Biochemist: The target is a bacterial nucleotidyltransferase domain-containing protein.

Target sequence: MVKTKTEIRSIIEDSIRYLRNKISISSAYLFGSYASGTAGAWSDIDLAVFSRDADKMKIEDKAKLASELRLRCHTEVELHIFPQRALKEARTTNFYGYILKTGKKVF

Starting nanobody, numbered sequentially: QVQLQESGGGLVQAGGSLRLSCAASGSTSSIIYMGWYRQAPGKQRELVAVIYKRVTDYADSVKGRFTISRDNAKNTVYLQMDSLRPEDTAVYYCNAHRRLGGYEEYWGQGTQVTVSS

Structure prediction before any mutation:
Amino acid sequence: MVKTKTEIRSIIEDSIRYLRNKISISSAYLFGSYASGTAGAWSDIDLAVFSRDADKMKIEDKAKLASELRLRCHTEVELHIFPQRALKEARTTNFYGYILKTGKKVF
Amino acid sequence: QVQLQESGGGLVQAGGSLRLSCAASGSTSSIIYMGWYRQAPGKQRELVAVIYKRVTDYADSVKGRFTISRDNAKNTVYLQMDSLRPEDTAVYYCNAHRRLGGYEEYWGQGTQVTVSS
């Protein structure tokens, strides 16, 4: 089933609550198919988190946290962890700029 | 560790069509975002089209004329450009990002598209 806005909001709130115990969060954005209104029954909820801690995390650390979020909170969430500095340096010419332009701020 | 190679550029008359290709090699299984950007002389590089999973987005100036698509089996993204105009003249660059790959971006060398009136 495609999730409702209320369900998405609840899933995001739970996810952010969980993540804030593990890393700093400067802001978070919903993007991808749920933000664009093209979500299907099997679509992930794409959650981008901008964190001061991201530059200190290896890819393995980020993958572990993403897996823990899916196991402990919601299997539907695909987590993306970006450095806080990307918020100031995002341009229309990169992925972070795309997320900021097309996504919905949720934290 | 991703290399991008663009092809398909050239000279075309206004109203014509071109198809650009961007082949990715290296650690391609982690690529989650690919896009086309362009830069005309004396102007800033601008977004043309992007594909993230199955979600596509386009610059307003190319909507309805350009179509981005991806062939995951070939690790290749395409830009079909129809109804070309002289103002589409630019170097077109392919861009990619990997899942969880930090702040770094991957860019191709660019391919020239020239639309004559």
């Amino acid at each position: 089933m495609v999730k409702t806005k209320t369900e998405i909001r609840s899933i995001i709130e739970d996810s952010i609550r969980y993540l804030r115990n593990k890393i700093s969060i400067s802001s978070a954005y919903l993007f991808g198919s749920y933000a664009s209104g093209t979500a299907g029954a099997w679509s992930d909820i794409d959650l981008a988190v901008f964190s001061r801690d991201a530059d200190k995390m290896k890819i393995e650390d980020k993958a572990k946290l993403a897996s823990e979020l899916r196991l402990r909170c919601h299997t539907e969430v695909e987590l993306h962890i970006f450095p806080q500095r990307a918020l100031k340096e995002a341009r229309t010419t990169n992925f972070y700029g795309y997320i900021l332009k097309t996504g919905k701020k949720v934290f | 560790q991703v290399q991008l190679q663009e092809s398909g550029g050239g000279l075309v008359q206004a109203g014509g069509s071109l198809r650009l290709s961007c082949a990715a090699s290296g650690s391609t299984s982690s690529i989650i975002y690919m896009g086309w950007y362009r830069q005309a002389p004396g102007k800033q590089r601008e977004l043309v089209a992007v594909i993230y999973k199955r979600v596509t987005d386009y610059a307003d100036s190319v909507k309805g004329r350009f179509t981005i698509s991806r062939d995951n089996a070939k690790n290749t993204v395409y830009l079909q450009m129809d109804s070309l105009r002289p103002e589409d003249t630019a170097v077109y660059y392919c861009n990619a990002h990997r899942r969880l790959g930090g702040y770094e971006e991957y860019w191709g060398q660019g391919t020239q598209v020239t639309v004559s009136s």

Structural biologist: Every structure and binding effect here is computed rather than measured.

Biochemist: In the nanobody's CDR3, Leu100 rests against the target's Lys62 and Ala63. Is leucine 100 to phenylalanine an upgrade?

Structural biologist: No, more of a predicted sidegrade, so the starting design remains our template. The ring meets the same residues, and although the binder's Arg99 adds contacts nearby, the extra bulk apparently buys nothing.

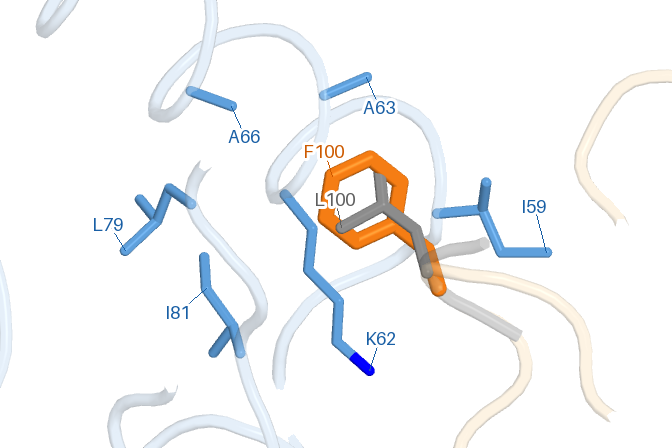
Leucine 100 to phenylalanine near the target's Lys62 and Ala63, with the old side chain gray, the new one orange and target residues blue. Here and below, any dashes link polar atoms that lie close in one sampled model; only those that persist from model to model count as bonds in the text.

Biochemist: Val50, in CDR2, touches the target's Tyr98. Does valine 50 to lysine strengthen or weaken the complex?

Structural biologist: It weakens it greatly in the prediction, and we keep valine. No reliable binding pose emerges, so I can only infer that a long, charged side chain fits badly beside that ring.

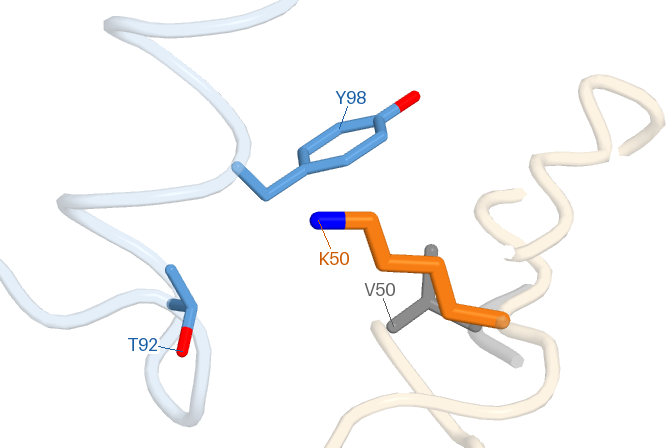
Valine 50 to lysine, with the target's Thr92 and Tyr98.

Biochemist: Tyr52, also in CDR2, lies against the target's Phe31, Gly32, Asp46, His80 and Phe95, hydrogen-bonding to Asp46 and His80. Comment on whether tyrosine 52 to isoleucine favours binding.

Structural biologist: It is predicted to disfavour binding strongly, so tyrosine stays. The complex cannot be modelled with confidence. Isoleucine has neither the ring's reach nor its hydroxyl, and probably cannot serve a site that is both aromatic and polar.

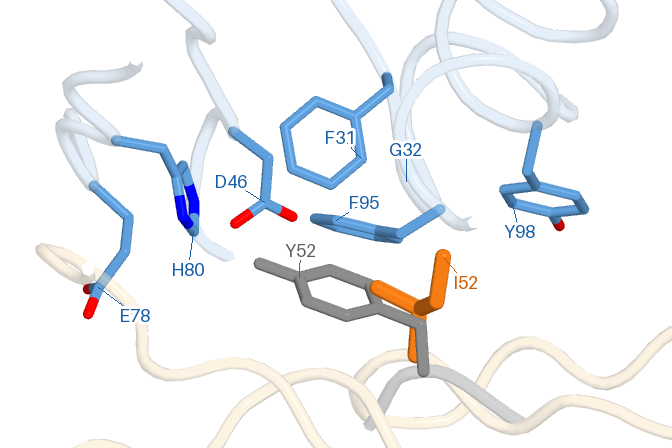
Tyrosine 52 to isoleucine, with the target's Phe31, Gly32, Asp46, His80 and Phe95.

Biochemist: One variant combines valine 55 to aspartate and aspartate 57 to tyrosine in CDR2 with histidine 97 to tryptophan and glycine 102 to aspartate in CDR3. On the target, Val55 touches Gly32 and Ser33, Asp57 grazes Tyr98 and Thr102, His97 meets Phe95, and the Gly102 backbone hydrogen-bonds to Tyr96. Is it tighter or looser than the template?

Structural biologist: Tighter, as predicted, and it becomes the template. Asp55 hydrogen-bonds to the target's Thr38, Tyr57 lies against its Tyr98, Lys101 and Thr102, Trp97 covers its Asn94, Phe95 and Tyr96, and Asp102 forms a salt bridge with its Lys62. The binder's Tyr103 also trades the target's Ala86 and Glu89 for Phe82 and a hydrogen bond to His80. Broader aromatic contact and charge pairing may both help, but no single swap can take the credit.

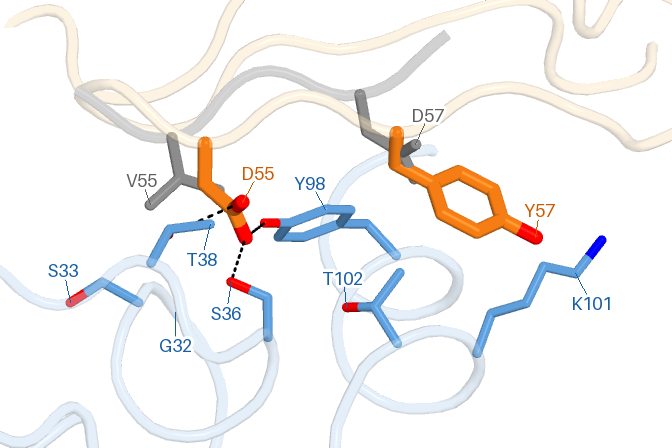
Valine 55 to aspartate and aspartate 57 to tyrosine, with the target's Ser33, Thr38, Tyr98, Lys101 and Thr102.

Biochemist: Asp55 now bonds to the target's Thr38. Does aspartate 55 to tyrosine strengthen binding?

Structural biologist: No, predicted binding gets weaker, and aspartate stays. Tyrosine touches the target's Ser33 and hydrogen-bonds to its Ser43 instead, while the binder's Tyr57 loses the target's Lys101. This polar patch seems to prefer a compact hydrogen-bond acceptor.

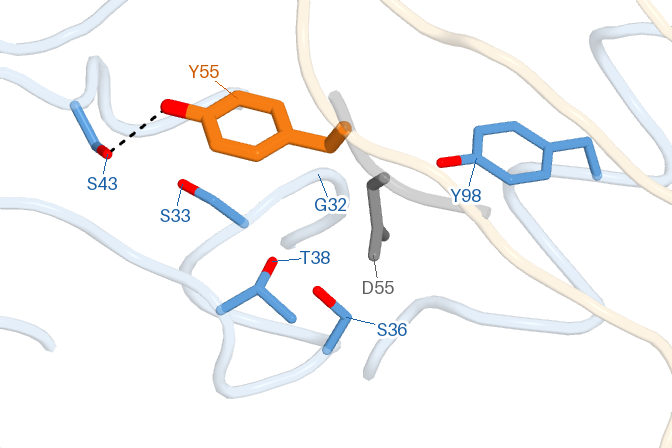
Aspartate 55 to tyrosine, with the target's Ser33, Thr38 and Ser43.

Biochemist: Trp97 spans the target's Asn94, Phe95 and Tyr96. Is tryptophan 97 to tyrosine an upgrade?

Structural biologist: No, a predicted downgrade, so we keep tryptophan. Tyrosine holds on to the target's Asn94 and Phe95 and hydrogen-bonds to the Phe95 backbone, but misses Tyr96. The new bond presumably cannot replace tryptophan's broad surface.

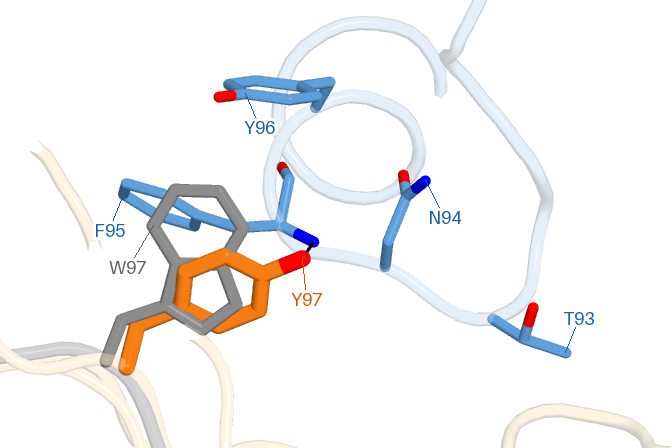
Tryptophan 97 to tyrosine, with the target's Asn94, Phe95 and Tyr96.

Biochemist: In CDR1, Tyr33 sits against the target's Phe95 and Tyr98. Does tyrosine 33 to phenylalanine strengthen or weaken the complex?

Structural biologist: It strengthens it greatly in the prediction, giving us a new template. The ring keeps the same partners, so contacts alone don't explain the gain. Perhaps the hydroxyl was being buried among aromatic rings without a good partner to repay its loss of water.

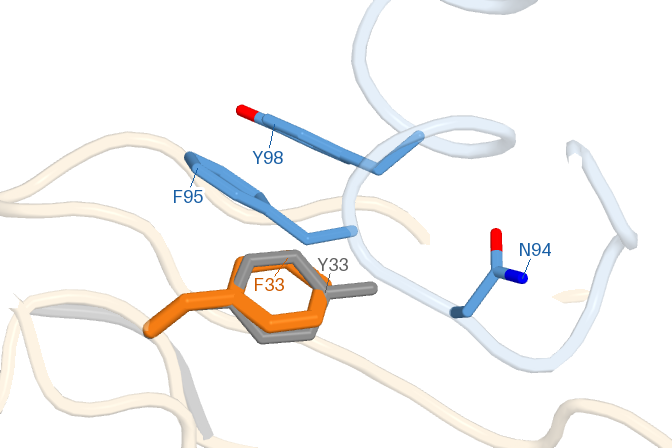
Tyrosine 33 to phenylalanine, with the target's Asn94, Phe95 and Tyr98.

Biochemist: Take phenylalanine 33 to tyrosine, tryptophan 97 to phenylalanine, arginine 99 to lysine and aspartate 102 to glycine together. Phe33 and Trp97 share the target's Phe95, Arg99 pairs with its Glu78 and bonds to its Leu79 backbone, and Asp102 pairs with its Lys62. Does this favour or disfavour binding?

Structural biologist: It strongly disfavours predicted binding, and the template stands. Tyr33 keeps its partners, but Phe97 misses the target's Tyr96, Lys99 retains only the bridge to its Glu78, and Gly102 cannot pair with its Lys62. Restoring Tyr33 undoes a large gain, so the other swaps' shares are unclear.

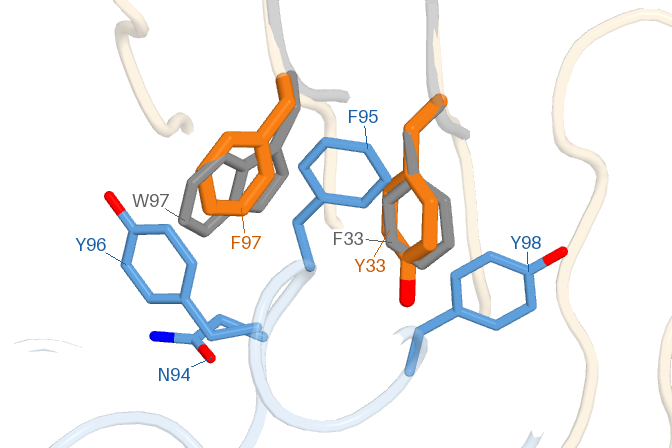
Tryptophan 97 to phenylalanine and phenylalanine 33 to tyrosine, with the target's Asn94, Phe95, Tyr96 and Tyr98.

Biochemist: Another variant joins phenylalanine 33 to tyrosine and aspartate 102 to glycine with tyrosine 52 to phenylalanine and tryptophan 97 to alanine. Tyr52 bonds to the target's Asp46 and His80, and the others sit as before. Tighter or looser than the template?

Structural biologist: Far looser, by prediction, so none is kept. Phe52 keeps its packing without the hydrogen bonds, Ala97 reaches only the target's Phe95, and the bridge to its Lys62 disappears. Tyr33 bonds to the target's Asn94 backbone, apparently too little compensation, though the causes cannot be separated.

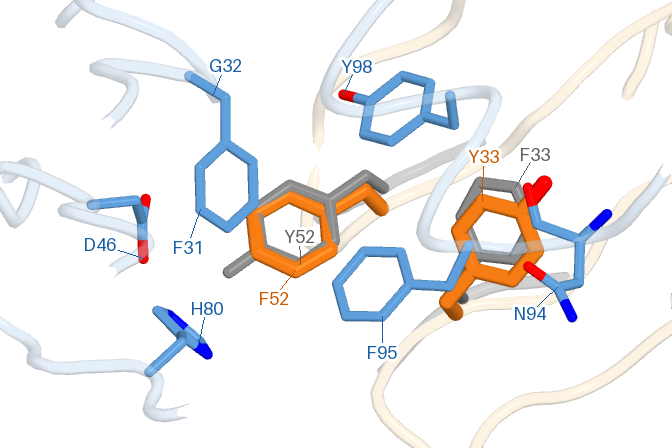
Tyrosine 52 to phenylalanine and phenylalanine 33 to tyrosine, with the target's Asp46, His80, Asn94, Phe95 and Tyr98.

Biochemist: Tyr103, in CDR3, hydrogen-bonds to the target's His80 and leans on its Phe82 and Phe95. Does tyrosine 103 to tryptophan strengthen binding?

Structural biologist: No, predicted binding gets much weaker, and tyrosine stays. Tryptophan touches the same residues but loses the hydrogen bond, and the binder's Arg99 loses its salt bridge to the target's Glu78. The larger ring may disturb the loop.

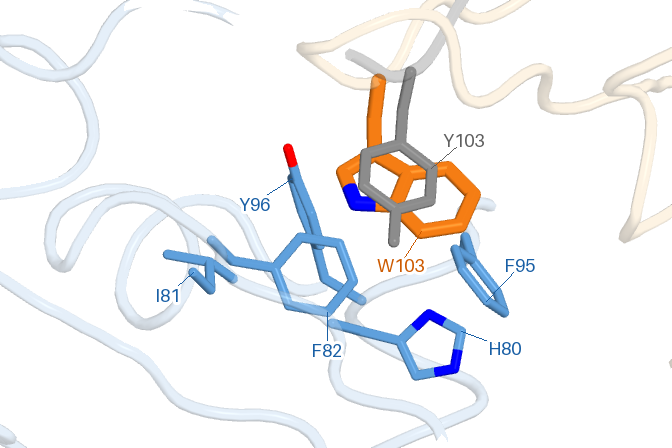
Tyrosine 103 to tryptophan, with the target's His80, Phe82 and Phe95.

Biochemist: Glu105, further along CDR3, only brushes the target's Thr93 and Asn94. Is glutamate 105 to arginine an upgrade?

Structural biologist: No, a large predicted downgrade, so glutamate remains. Arginine is just as peripheral, and the binder's Tyr57 slips off the target's Tyr98, which hardly explains so much. The charge reversal might alter the loop's shape or the overall electrostatics.

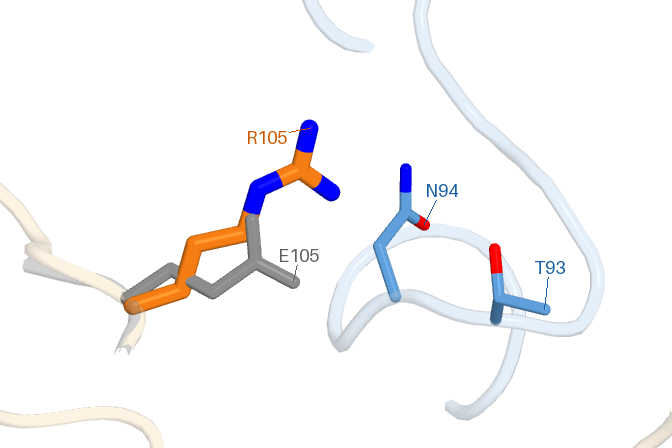
Glutamate 105 to arginine, with the target's Thr93 and Asn94.

Biochemist: Consider isoleucine 32 to threonine, phenylalanine 33 to glutamate, tyrosine 57 to phenylalanine and glycine 101 to glutamate. On the target, Ile32 and Phe33 cover Phe95, Tyr57 meets Tyr98, Lys101 and Thr102, and Gly101 in CDR3 skims Ile59. Do they strengthen or weaken the complex?

Structural biologist: They weaken the modelled complex greatly, and all are dropped. No trustworthy pose remains to inspect. Making CDR1 polar and charged against aromatic rings is a plausible cause, but untested alone.

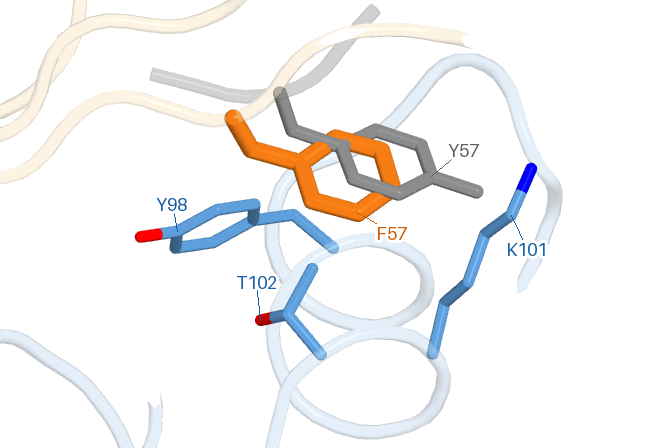
Tyrosine 57 to phenylalanine, with the target's Tyr98, Lys101 and Thr102.

Biochemist: In this template, Asp55 touches the target's Gly32 and Ser33 and hydrogen-bonds to its Ser36, Thr38 and Ser33 backbone. Comment on whether aspartate 55 to serine favours binding.

Structural biologist: It disfavours predicted binding, so aspartate stays. Serine still bonds to the target's Ser36 and Thr38 but loses Gly32 and Ser33. Being small and polar seems insufficient, since a carboxylate can engage more of these donors at once.

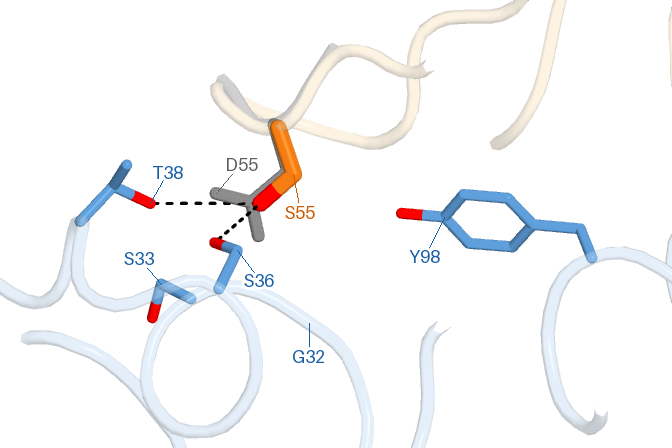
Aspartate 55 to serine, with the target's Gly32, Ser33, Ser36 and Thr38.

Biochemist: Val50 still touches the target's Tyr98. Relative to the template, is the valine 50 to asparagine variant tighter or looser?

Structural biologist: Tighter in the prediction, and it becomes the template. Asparagine meets the same ring with no new hydrogen bond, so the contacts leave this unexplained. Given the lysine result, the site may welcome polarity only in a short, uncharged side chain.

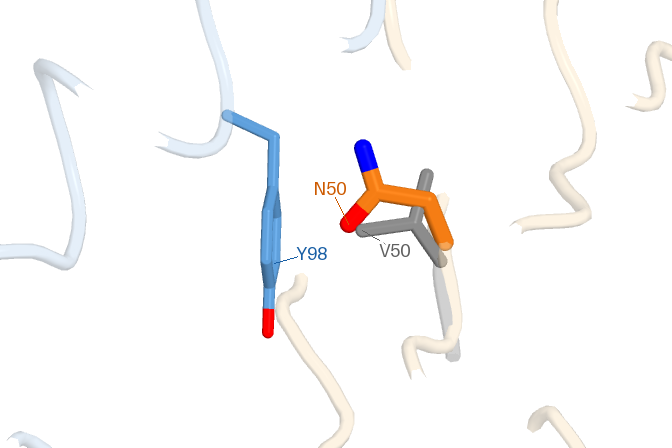
Valine 50 to asparagine, with the target's Tyr98.

Biochemist: Trp97 still covers the target's Asn94, Phe95 and Tyr96. Does tryptophan 97 to leucine strengthen binding?

Structural biologist: No, computed binding gets weaker, and tryptophan stays. Leucine reaches only the target's Phe95, while the binder's Tyr57 and Asp102 lose the target's Tyr98 and Lys62, respectively. As with tyrosine, a smaller side chain seems to cover too little.

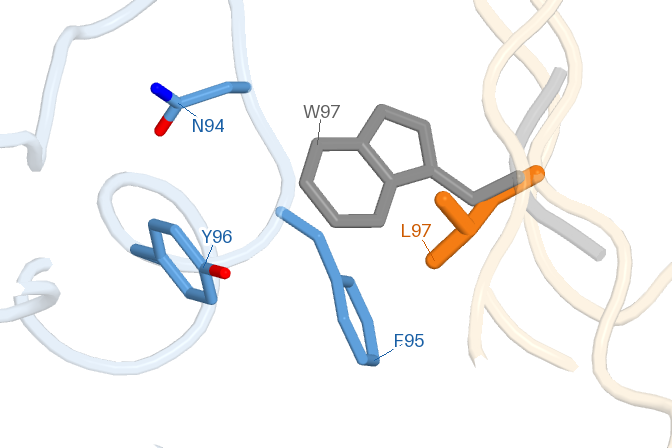
Tryptophan 97 to leucine, with the target's Asn94, Phe95 and Tyr96.

Biochemist: Tyr103 still bonds to the target's His80 beside its Phe82 and Phe95. Is tyrosine 103 to leucine an upgrade?

Structural biologist: No, a steep predicted downgrade, so tyrosine remains. Leucine touches the target's Phe82, Phe95 and Tyr96 but cannot bond to His80, and the binder's Arg99 bonds there instead of to the target's Leu79 backbone. Larger and smaller replacements both lose tyrosine's hydrogen bond, suggesting that its hydroxyl matters.

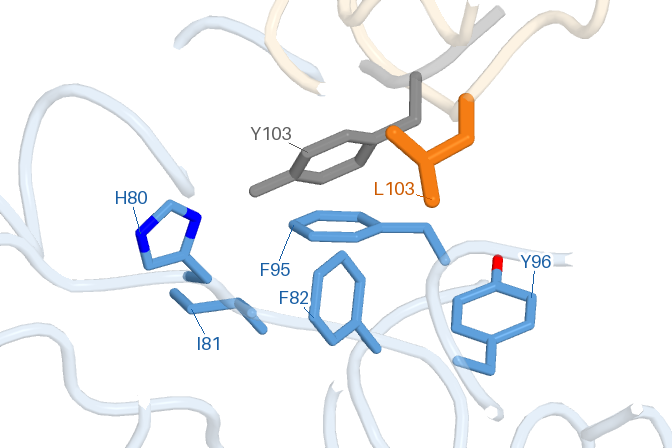
Tyrosine 103 to leucine, with the target's His80, Phe82, Phe95 and Tyr96.

Biochemist: Now combine phenylalanine 33 to tyrosine, asparagine 50 to valine, tryptophan 97 to phenylalanine and arginine 99 to lysine. The first three positions contact the target's Asn94 to Tyr98 stretch, and Arg99 holds its Glu78 and Leu79. Does that strengthen or weaken the complex?

Structural biologist: It weakens it greatly, as modelled, and the template stands. Tyr33, Val50 and Phe97 keep their partners, but Lys99 only grazes the target's Glu78 and Leu79. Two earlier gains are reversed here, so lysine cannot be singled out.

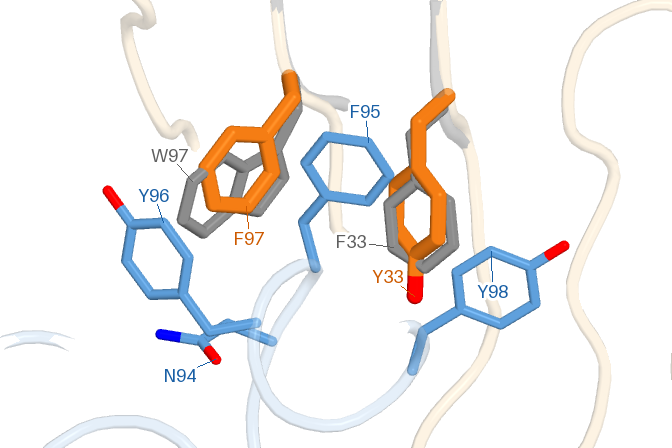
Tryptophan 97 to phenylalanine and phenylalanine 33 to tyrosine, with the target's Asn94, Phe95, Tyr96 and Tyr98.

Biochemist: What about tyrosine 52 to isoleucine, arginine 99 to glycine, aspartate 102 to glutamate and tyrosine 103 to phenylalanine? Both tyrosines bond to the target's His80, while Arg99 and Asp102 pair with its Glu78 and Lys62. Is binding favoured or disfavoured?

Structural biologist: Strongly disfavoured in the prediction, so none is kept. No dependable pose appears. Ile52 alone had that effect on the starting design, so this says little about the other swaps.

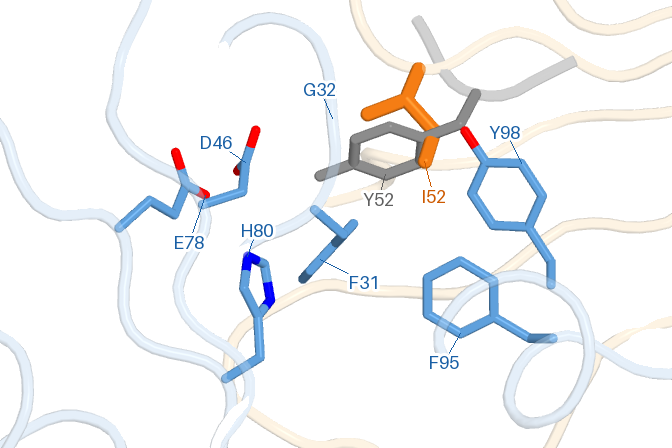
Tyrosine 52 to isoleucine, with the target's Phe31, Gly32, Asp46, His80 and Phe95.

Biochemist: Which design is best overall?

Structural biologist: The template carrying Phe33, Asn50, Asp55, Tyr57, Trp97 and Asp102. It is predicted to bind far better than the start, with a confidently modelled interface.

Final sequence: QVQLQESGGGLVQAGGSLRLSCAASGSTSSIIFMGWYRQAPGKQRELVANIYKRDTYYADSVKGRFTISRDNAKNTVYLQMDSLRPEDTAVYYCNAWRRLGDYEEYWGQGTQVTVSS

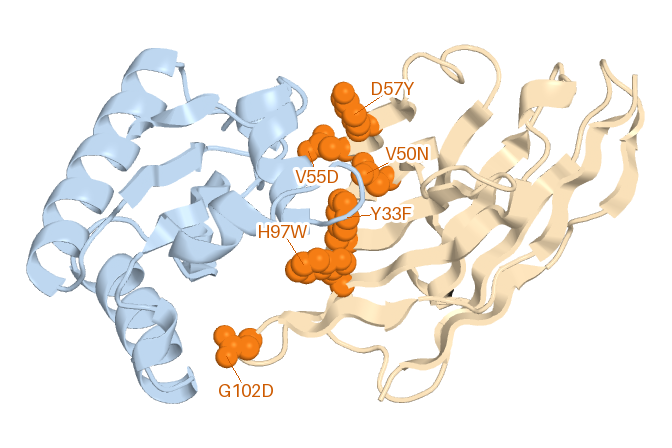
The whole final complex, with the target pale blue, the binder pale orange and side chains that differ from the start as orange spheres.

Biochemist: So what does this target want from a binder?

Structural biologist: The predictions favour an aromatic core around the target's Phe95 and Tyr98, with phenylalanine at binder position 33, tryptophan at 97 and a short, neutral asparagine at 50. They favour tyrosines at 52 and 103, whose hydroxyls reach the target's His80 and, from 52, its Asp46. At 55 they prefer aspartate, facing the target's Ser33, Ser36 and Thr38.

The binder's Ile32 and Tyr57 add packing, while its Lys53 and Arg99 pair with the target's acidic Asp46 and Glu78 patch and its Asp102 with the target's Lys62, though none of these was tested alone. The predictions argue against a hydroxyl at binder position 33, lysine at 50, smaller residues at 97, arginine at 105, and replacing Tyr52, Asp55 or Tyr103.